The starting design is an antibody Fv, modelled against a peptidase C51 domain-containing protein from Methylacidiphilum.

Starting design: VH: QVQLVQSGAEVKKPGASVKVSCKAFGYTFTNYDIHWVRQAPGQGLEWVGWIDPYDGETNYAQKFQGRVTMTRDTSISTAYMELSRLRSDDTAVYYCARAQPMGKGLNIWGQGTMVTVSS VL: DIQMTQSPSSVSASVGDRVTIACRASESIRRALNWYQQRPGKAPQLLIYAASFRASGVPSRFSGSGSGTDFTLTINSLQPEDFATYYCQQTKDGTATFGGGTKLEIK

Target, possibly one domain of the full protein: MGKKSFYNILLFLFLSYNVSMNEGSYPSITALHGEALLPSFDDLYLKSSGGNKKNETLSSRIYLITLNSVGMDTGSFPGGGIYSSAAAVSKILSQALEIPLKIPYIADLYDWLKAHAILIKKPSELISGDIIISPSSRDVQGHVGIIGERISERPDFAIYSNSLDSCLFLKNWTLSRWREYFEKDLKLNVYYFRLLKPLPQSTSNGS

In silico complex, binder last:
Amino acid sequence: MGKKSFYNILLFLFLSYNVSMNEGSYPSITALHGEALLPSFDDLYLKSSGGNKKNETLSSRIYLITLNSVGMDTGSFPGGGIYSSAAAVSKILSQALEIPLKIPYIADLYDWLKAHAILIKKPSELISGDIIISPSSRDVQGHVGIIGERISERPDFAIYSNSLDSCLFLKNWTLSRWREYFEKDLKLNVYYFRLLKPLPQSTSNGS
Amino acid sequence: QVQLVQSGAEVKKPGASVKVSCKAFGYTFTNYDIHWVRQAPGQGLEWVGWIDPYDGETNYAQKFQGRVTMTRDTSISTAYMELSRLRSDDTAVYYCARAQPMGKGLNIWGQGTMVTVSS
Amino acid sequence: DIQMTQSPSSVSASVGDRVTIACRASESIRRALNWYQQRPGKAPQLLIYAASFRASGVPSRFSGSGSGTDFTLTINSLQPEDFATYYCQQTKDGTATFGGGTKLEIK
């Protein structure tokens, strides 16, 4: 099951789920173009969380939305699809937080994360749904992605981000590959952020 | 210092096999794909295939499917390309190259290995 | 099975000229196109990736454009060291087919 098979399998599986159906009991809006009849987002989330919605963390919600976003076409996003890593991540975060969040540039998303998320200093403390970001420097383009599942044979994580050449949101990095390319080769910093769900949930009350 | 160093030139008869090595220095060998590209004398570049050194996954150009095998030894950071049932039109310089992620191109090239197939 | 067609196969130009080289894919590859320079007797060097981004250290006189099936490499203000052969390469779907090359000769 290789890189070509990876794209085909993930695209098939995850395009079948509509992120707009991530509301608890019953979504009020559904724009389910091309959607197949599969288990609802709530059913999938309950399996992954052990069946208890009350123990949902924002990170686990971000991760599930991330999985459902694999194959998302980023070609029309701000930055011409080429620089759409921040736009793709902020769209996922907008859905997870249930707020309008549209941040098309890596530098602006970095500033937003510094203001609203906690910094994770140790890679050993990463969990699925954490945000990884290497801000751009003067002549070097940075990148942003979402930490996914652990890779069982290694102290490593899958990472999901926009793919420059295909203009698709994909499972396209590992943590070790990200650090070597951006930190070692390109001399960019690497930061990890975690969002914590705020109390109260004003958008659920018809904001 | 990041570099790729290839094995020396080879002279072969038609029907034989050749195995070219490519040793990586200065980076984590398993973090980047290795591509093989050949160039016959006076001709253009021809992609042969790639290997992912992490798990050994390969993808070969259709022209070479069934005749090429790419392998690696992670303990010595070395990739290999073996081409079997050689023909005179396999005479070429064979390059290994390290690929940047997300299709950002082949940015580190070996020095090339001349393989000559003559009857 | 994506085929890459380059044109022209060769071009002769003077120092200071502007040169354009075309590359066409047999199907849409969006922006998955790289450009390489190969000087005589040397390994190729990456110039442009993702249709339009210069690789590290590449002079600003080199630029790439295009998307879909049609791509160009432009060299503004040609220099003597630009005598080389230029190749495009597609990277869609995990393959890496090269074009036939364009030999640039400087008078």
């Amino acid at each position: 099951m290789g890189k070509k098979s990876f794209y085909n399998i993930l695209l098939f599986l995850f395009l079948s789920y509509n992120v707009s159906m991530n509301e608890g009991s019953y979504p009020s809006i559904t724009a389910l173009h091309g959607e197949a009849l599969l288990p609802s987002f709530d059913d999938l989330y309950l399996k992954s969380s052990g069946g208890n919605k009350k123990n949902e963390t924002l990170s686990s919600r971000i991760y599930l939305i991330t999985l459902n976003s694999v194959g998302m076409d980023t070609g029309s996003f701000p930055g011409g699809g080429i620089y759409s890593s921040a736009a793709a991540v902020s769209k996922i975060l907008s859905q997870a937080l249930e707020i309008p969040l549209k941040i098309p540039y890596i530098a602006d998303l970095y500033d937003w994360l510094k203001a609203h998320a906690i910094l994770i200093k140790k890679p050993s403390e990463l969990i699925s749904g954490d945000i990884i970001i290497s801000p751009s420097s003067r002549d070097v383009q940075g990148h942003v992605g979402i930490i996914g599942e652990r890779i069982s044979e290694r102290p490593d994580f899958a990472i999901y981000s926009n793919s420059l050449d295909s203009c698709l949101f994909l499972k396209n990095w590992t943590l070790s590959r990200w650090r070597e390319y951006f930190e070692k080769d390109l001399k960019l910093n690497v930061y990890y952020f975690r969002l914590l769900k705020p109390l109260p949930q004003s958008t659920s009350n018809g904001s | 210092q990041v570099q790729l160093v290839q094995s020396g030139a080879e002279v072969k008869k038609p029907g034989a096999s050749v195995k070219v090595s490519c040793k990586a220095f200065g980076y984590t060998f398993t973090n980047y794909d290795i591509h093989w590209v050949r160039q016959a004398p006076g001709q253009g570049l021809e992609w042969v295939g790639w290997i992912d050194p992490y798990d050994g996954e390969t993808n070969y150009a259709q022209k070479f499917q069934g005749r090429v095998t790419m392998t690696r030894d992670t303990s010595i950071s070395t990739a290999y390309m073996e081409l079997s049932r050689l023909r005179s039109d396999d005479t070429a310089v064979y390059y290994c190259a390290r690929a940047q992620p997300m299709g950002k191109g082949l940015n580190i090239w070996g020095q090339g290995t001349m393989v000559t197939v003559s009857s | 099975d994506i085929q890459m067609t380059q044109s022209p196969s060769s071009v002769s130009a003077s120092v200071g000229d502007r040169v354009t080289i075309a590359c066409r894919a047999s199907e849409s590859i969006r922006r998955a196109l790289n450009w390489y320079q190969q000087r005589p007797g040397k390994a190729p060097q990456l110039l442009i990736y993702a249709a339009s981004f210069r690789a590290s250290g590449v002079p600003s006189r080199f630029s790439g454009s295009g998307s879909g099936t049609d791509f160009t490499l432009t060299i503004n203000s040609l220099q003597p060291e630009d005598f080389a052969t230029y190749y495009c390469q597609q990277t869609k779907d995990g393959t890496a087919t090269f074009g036939g090359g364009t030999k640039l000769e400087i008078k």

Binder residues are marked HC (heavy chain) or LC (light chain) and numbered sequentially along each chain; unmarked residues are the target's. All structures and outcomes here come from comparing computed models, not from measurement.

The heavy chain lies along a helical stretch of the target. HC Thr28 and HC Asn31 hydrogen-bond to Glu180, HC Asp52 pairs with Arg177, and HC Arg98 pairs with Asp185. CDR-H3 rests on Trp173 and Tyr181, while the light chain reaches Asp73, Ile82 and the loop around Asp165.

Q: What happens with HC Asn31→Asp and HC Met102→Tyr?

A: Predicted binding is far weaker, and the parent sequence stays. HC Asn31 hydrogen-bonds to Ser176 and Glu180, and HC Met102 lies against His143, Ser163 and Trp173. The mutant cannot be placed reliably. Aspartate may repel Glu180, or tyrosine may be too bulky.

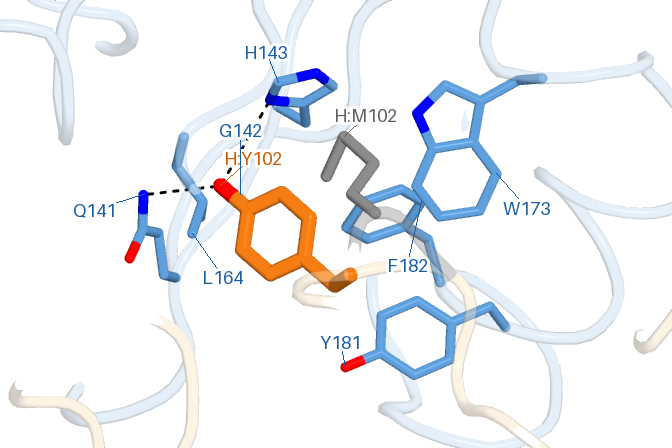
HC Met102→Tyr near target His143, Trp173 and Tyr181, with the old side chain gray, the new one orange and target residues blue. Each close-up shows one of several predicted models, with close polar atoms joined by dashes; the text goes by what most predictions agree on, which may be fewer bonds.

Q: How about HC Asn31→Trp with HC Glu57→Ile?

A: Predicted affinity is much lower, so neither is kept. No dependable binding mode emerges. Since HC Glu57 has no consistent contact in the parent sequence, replacing the small, hydrogen-bonding asparagine with a large indole seems the likelier cause.

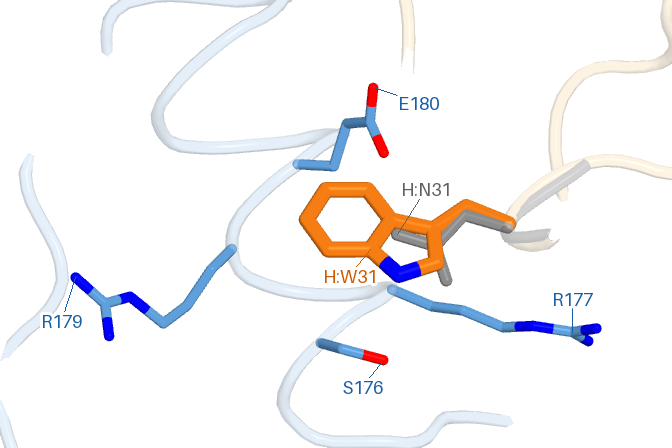
HC Asn31→Trp, laid onto the parent's pose, beside target Ser176, Arg177 and Glu180.

Q: What do HC Met102→Leu and LC Arg30→Lys do?

A: They weaken predicted binding and are dropped. Leucine keeps Trp173 but exchanges His143 and Ser163 for Asn172. Lysine preserves the hydrogen bond to the Ser166 backbone but loses arginine's salt bridge to Asp73, perhaps through shorter reach. Either substitution could be responsible.

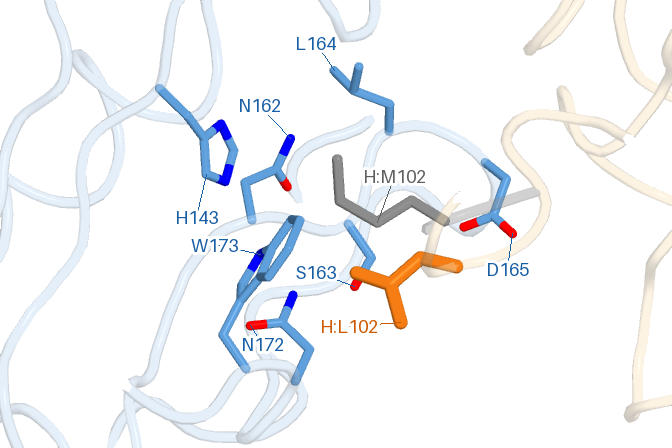
HC Met102→Leu among target His143, Ser163, Asn172 and Trp173.

Q: What follows from HC Tyr32→Phe and HC Tyr54→Glu?

A: Predicted affinity is higher, and this mutant becomes the parent sequence. In CDR-H2, tyrosine only rests against Arg154, whereas glutamate forms salt bridges with both Arg154 and Arg177. In CDR-H1, phenylalanine stays against Glu180 but lacks the hydroxyl to bond with Asp185. The new charge pairing plausibly outweighs that loss, though the substitutions are not tested separately.

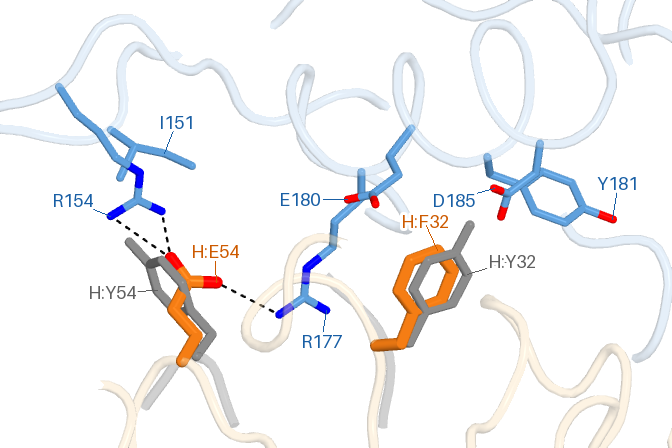
HC Tyr54→Glu and HC Tyr32→Phe with target Arg154, Arg177, Glu180 and Asp185.

Q: And HC Arg98→Tyr with LC Phe53→Leu?

A: Modelled binding is far weaker, and the mutant is set aside. Its placement is too uncertain to read contacts from. Tyrosine cannot reproduce the salt bridge from HC Arg98 to Asp185, and leucine may cover Ile82, Tyr83 and Leu164 less fully than the ring does.

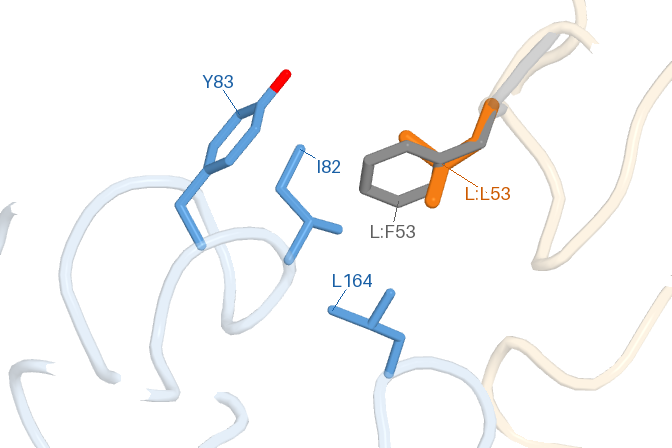
LC Phe53→Leu, laid onto the parent's pose, beside target Ile82, Tyr83 and Leu164.

Q: How does a mutant with HC Asn31→Tyr and LC Phe53→Ile fare?

A: Predicted affinity is about the same, so the parent sequence stands. Tyrosine still hydrogen-bonds to Ser176 and now leans on Glu180 instead of bonding to it, so a large residue can fit here. Isoleucine holds Ile82 and Tyr83 but not Leu164. Elsewhere, HC Asp52 loses its bridge to Arg177 while HC Gln100 gains a hydrogen bond to Tyr181; such changes may cancel.

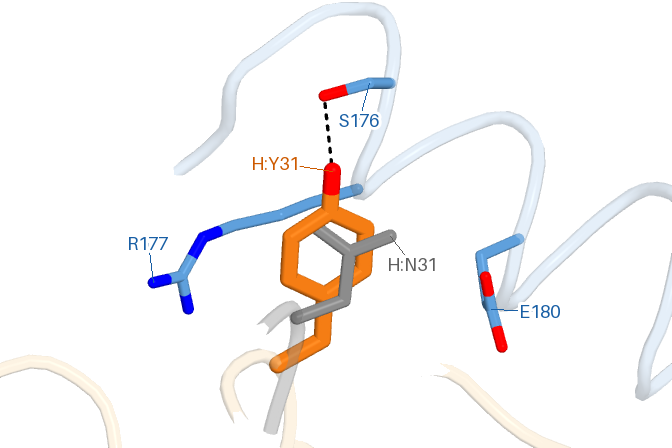
HC Asn31→Tyr beside target Ser176, Arg177 and Glu180.

Q: What about HC Glu54→Gln and LC Phe53→Tyr?

A: Predicted binding hardly changes, and neither is carried forward. Neutral glutamine touches Arg154 but gives up both salt bridges. Possible compensation comes from the tyrosine, which hydrogen-bonds to the Ile82 backbone, and from a new pairing of HC Asp52 with Lys3.

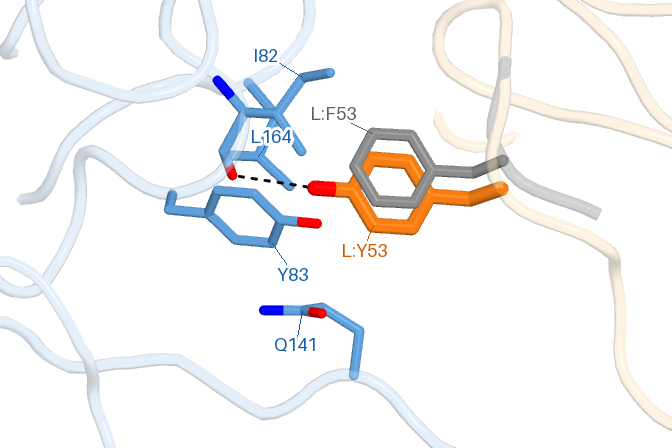
LC Phe53→Tyr with target Ile82, Tyr83, Gln141 and Leu164.

Q: What comes of HC Gln100→Trp and HC Met102→Glu?

A: Predicted binding is stronger, and both join the parent sequence. Tryptophan extends CDR-H3's contact from Tyr181 to Leu186. Glutamate hydrogen-bonds to the Leu164 backbone and lies against Trp173 and Tyr181, although it sits near the similarly charged Asp165. HC Lys104 also leaves Tyr181 to form a salt bridge with Asp165. Any of these new contacts could contribute.

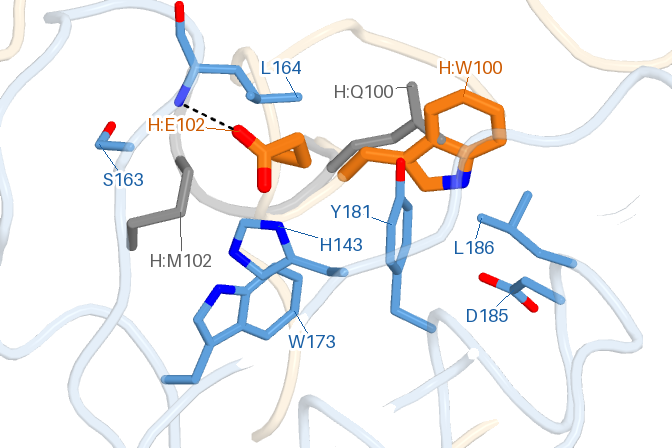
HC Met102→Glu and HC Gln100→Trp among target Leu164, Trp173, Tyr181 and Leu186.

Q: What is the effect of HC Glu102→His with LC Ala96→Ser?

A: The mutant has lower predicted affinity and is not kept. Histidine adds contact with His143 and Phe182 but loses the hydrogen bond to Leu164. LC position 96 makes no lasting contact either way, which points tentatively to the histidine. Touching more residues need not mean fitting better.

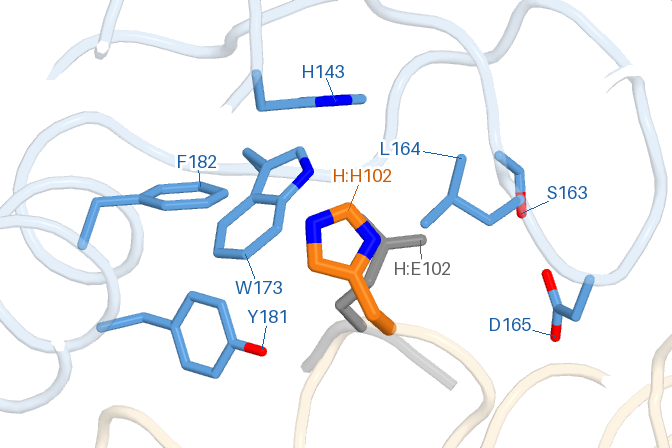
HC Glu102→His among target His143, Leu164, Trp173, Tyr181 and Phe182.

Q: How do HC Lys104→Met and LC Phe53→Leu compare with the parent sequence?

A: Predicted binding is weaker, so both are discarded. Uncharged methionine loses the Asp165 salt bridge and finds no stable replacement. Leucine keeps Ile82 but trades Gln141 and Leu164 for Tyr83, and LC Ala50 also parts from Asp165. A looser hold on that aspartate is a plausible explanation.

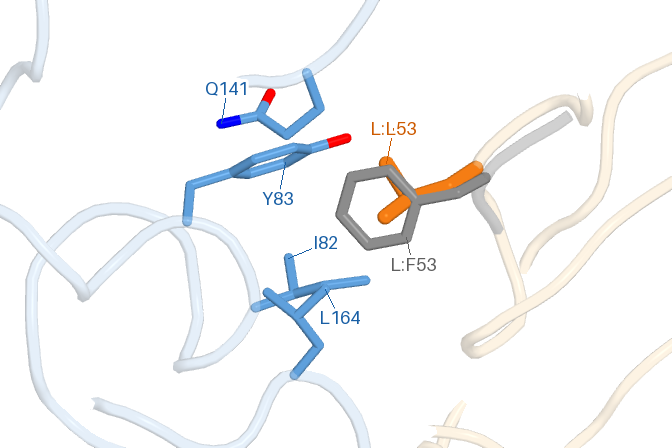
LC Phe53→Leu with target Ile82, Tyr83, Gln141 and Leu164.

Q: What if CDR-H1 takes HC Tyr27→Val and HC Phe32→Gly?

A: Predicted affinity falls, and the parent sequence remains. HC position 27 only grazes Glu180 before and after, whereas glycine removes the ring that rests on it. HC Arg98 switches from Asp185 to Glu180, and HC Thr28 loses a hydrogen bond to Glu180. The ring may therefore help organize its neighbours.

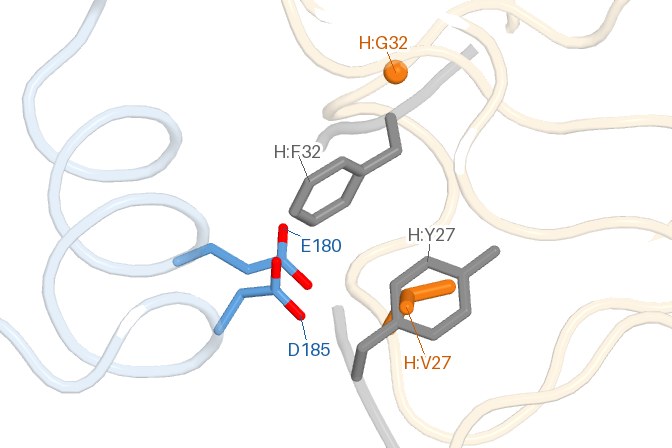
HC Phe32→Gly and HC Tyr27→Val near target Glu180 and Asp185.

Q: Where do HC Trp100→Gln and HC Glu102→Pro lead?

A: To higher predicted affinity and a new parent sequence. The restored glutamine keeps Tyr181 but not Leu186. Proline gives up Leu164 yet stays against Trp173 and Tyr181, and HC Phe32 gains contact with Tyr181. Removing a negative charge beside Asp165 and stiffening the loop may both help, but proline's share is not isolated.

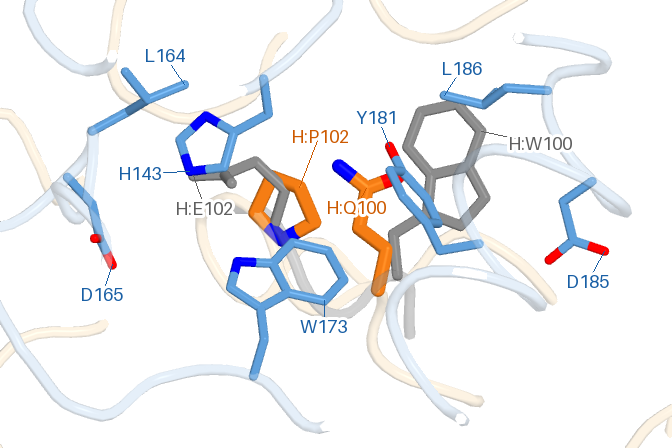
HC Glu102→Pro and HC Trp100→Gln with target Asp165, Trp173, Tyr181 and Leu186.

Q: What results from HC Gly26→Asn and LC Phe53→Leu?

A: Predicted binding is essentially unchanged, and the parent sequence is retained. HC position 26 bonds to Lys184 through its backbone, which asparagine can also do. Leucine touches only Ile82. Its apparent tolerance here suggests that losing HC Arg98 or HC Lys104 is the main cost in the earlier mutants carrying it.

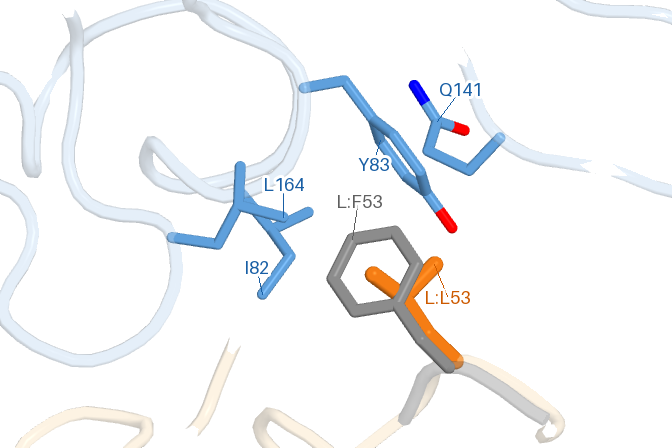
LC Phe53→Leu beside target Ile82, Tyr83, Gln141 and Leu164.

Q: What happens with HC Asp52→Pro and HC Gly103→Tyr?

A: Predicted affinity is lower, and neither is adopted. HC Asp52 has only a marginal contact with Lys3 to lose. Tyrosine reaches Leu164 and Asp165, but HC Pro101 and HC Pro102 leave Tyr181, and the HC Lys104 salt bridge breaks. The added bulk may displace CDR-H3.

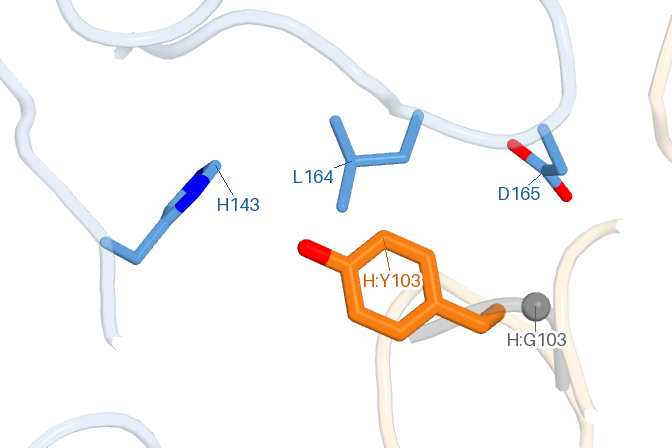
HC Gly103→Tyr near target His143, Leu164 and Asp165.

The best design overall carries HC Tyr32→Phe, HC Tyr54→Glu and HC Met102→Pro, and its predicted binding is far stronger than the starting design's.

Final design: VH: QVQLVQSGAEVKKPGASVKVSCKAFGYTFTNFDIHWVRQAPGQGLEWVGWIDPEDGETNYAQKFQGRVTMTRDTSISTAYMELSRLRSDDTAVYYCARAQPPGKGLNIWGQGTMVTVSS VL: DIQMTQSPSSVSASVGDRVTIACRASESIRRALNWYQQRPGKAPQLLIYAASFRASGVPSRFSGSGSGTDFTLTINSLQPEDFATYYCQQTKDGTATFGGGTKLEIK

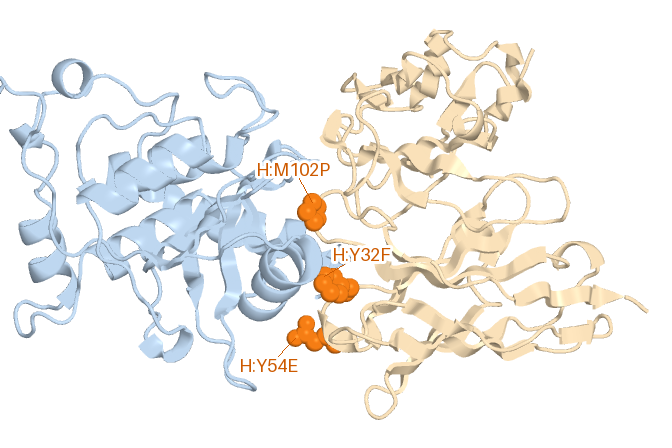
The final complex, with the target pale blue, the binder pale orange and side chains that differ from the start as orange spheres.

Against this target, the predictions favor complementary charges around a compact nonpolar centre. Basic residues at HC 98, HC 104 and LC 30 meet Asp185, Asp165 and Asp73, respectively. Acidic residues at HC 33 and HC 54 meet Lys3 and Arg154, though glutamine at HC 54 is tolerated alongside LC Tyr53. Prolines at HC 101 and HC 102 suit Trp173 and Tyr181, supported by an aromatic ring at HC 32. HC 31 accepts asparagine or tyrosine, both bonding to Ser176, and LC 53 accepts several hydrophobic or aromatic side chains against Ile82.

Because the substitutions come in pairs, these assignments are inferences. On that footing, the models argue against removing the basic anchors, stripping the ring from HC 32, adding bulk at HC 103, or placing aspartate or tryptophan at HC 31 or tyrosine, histidine or leucine at HC 102.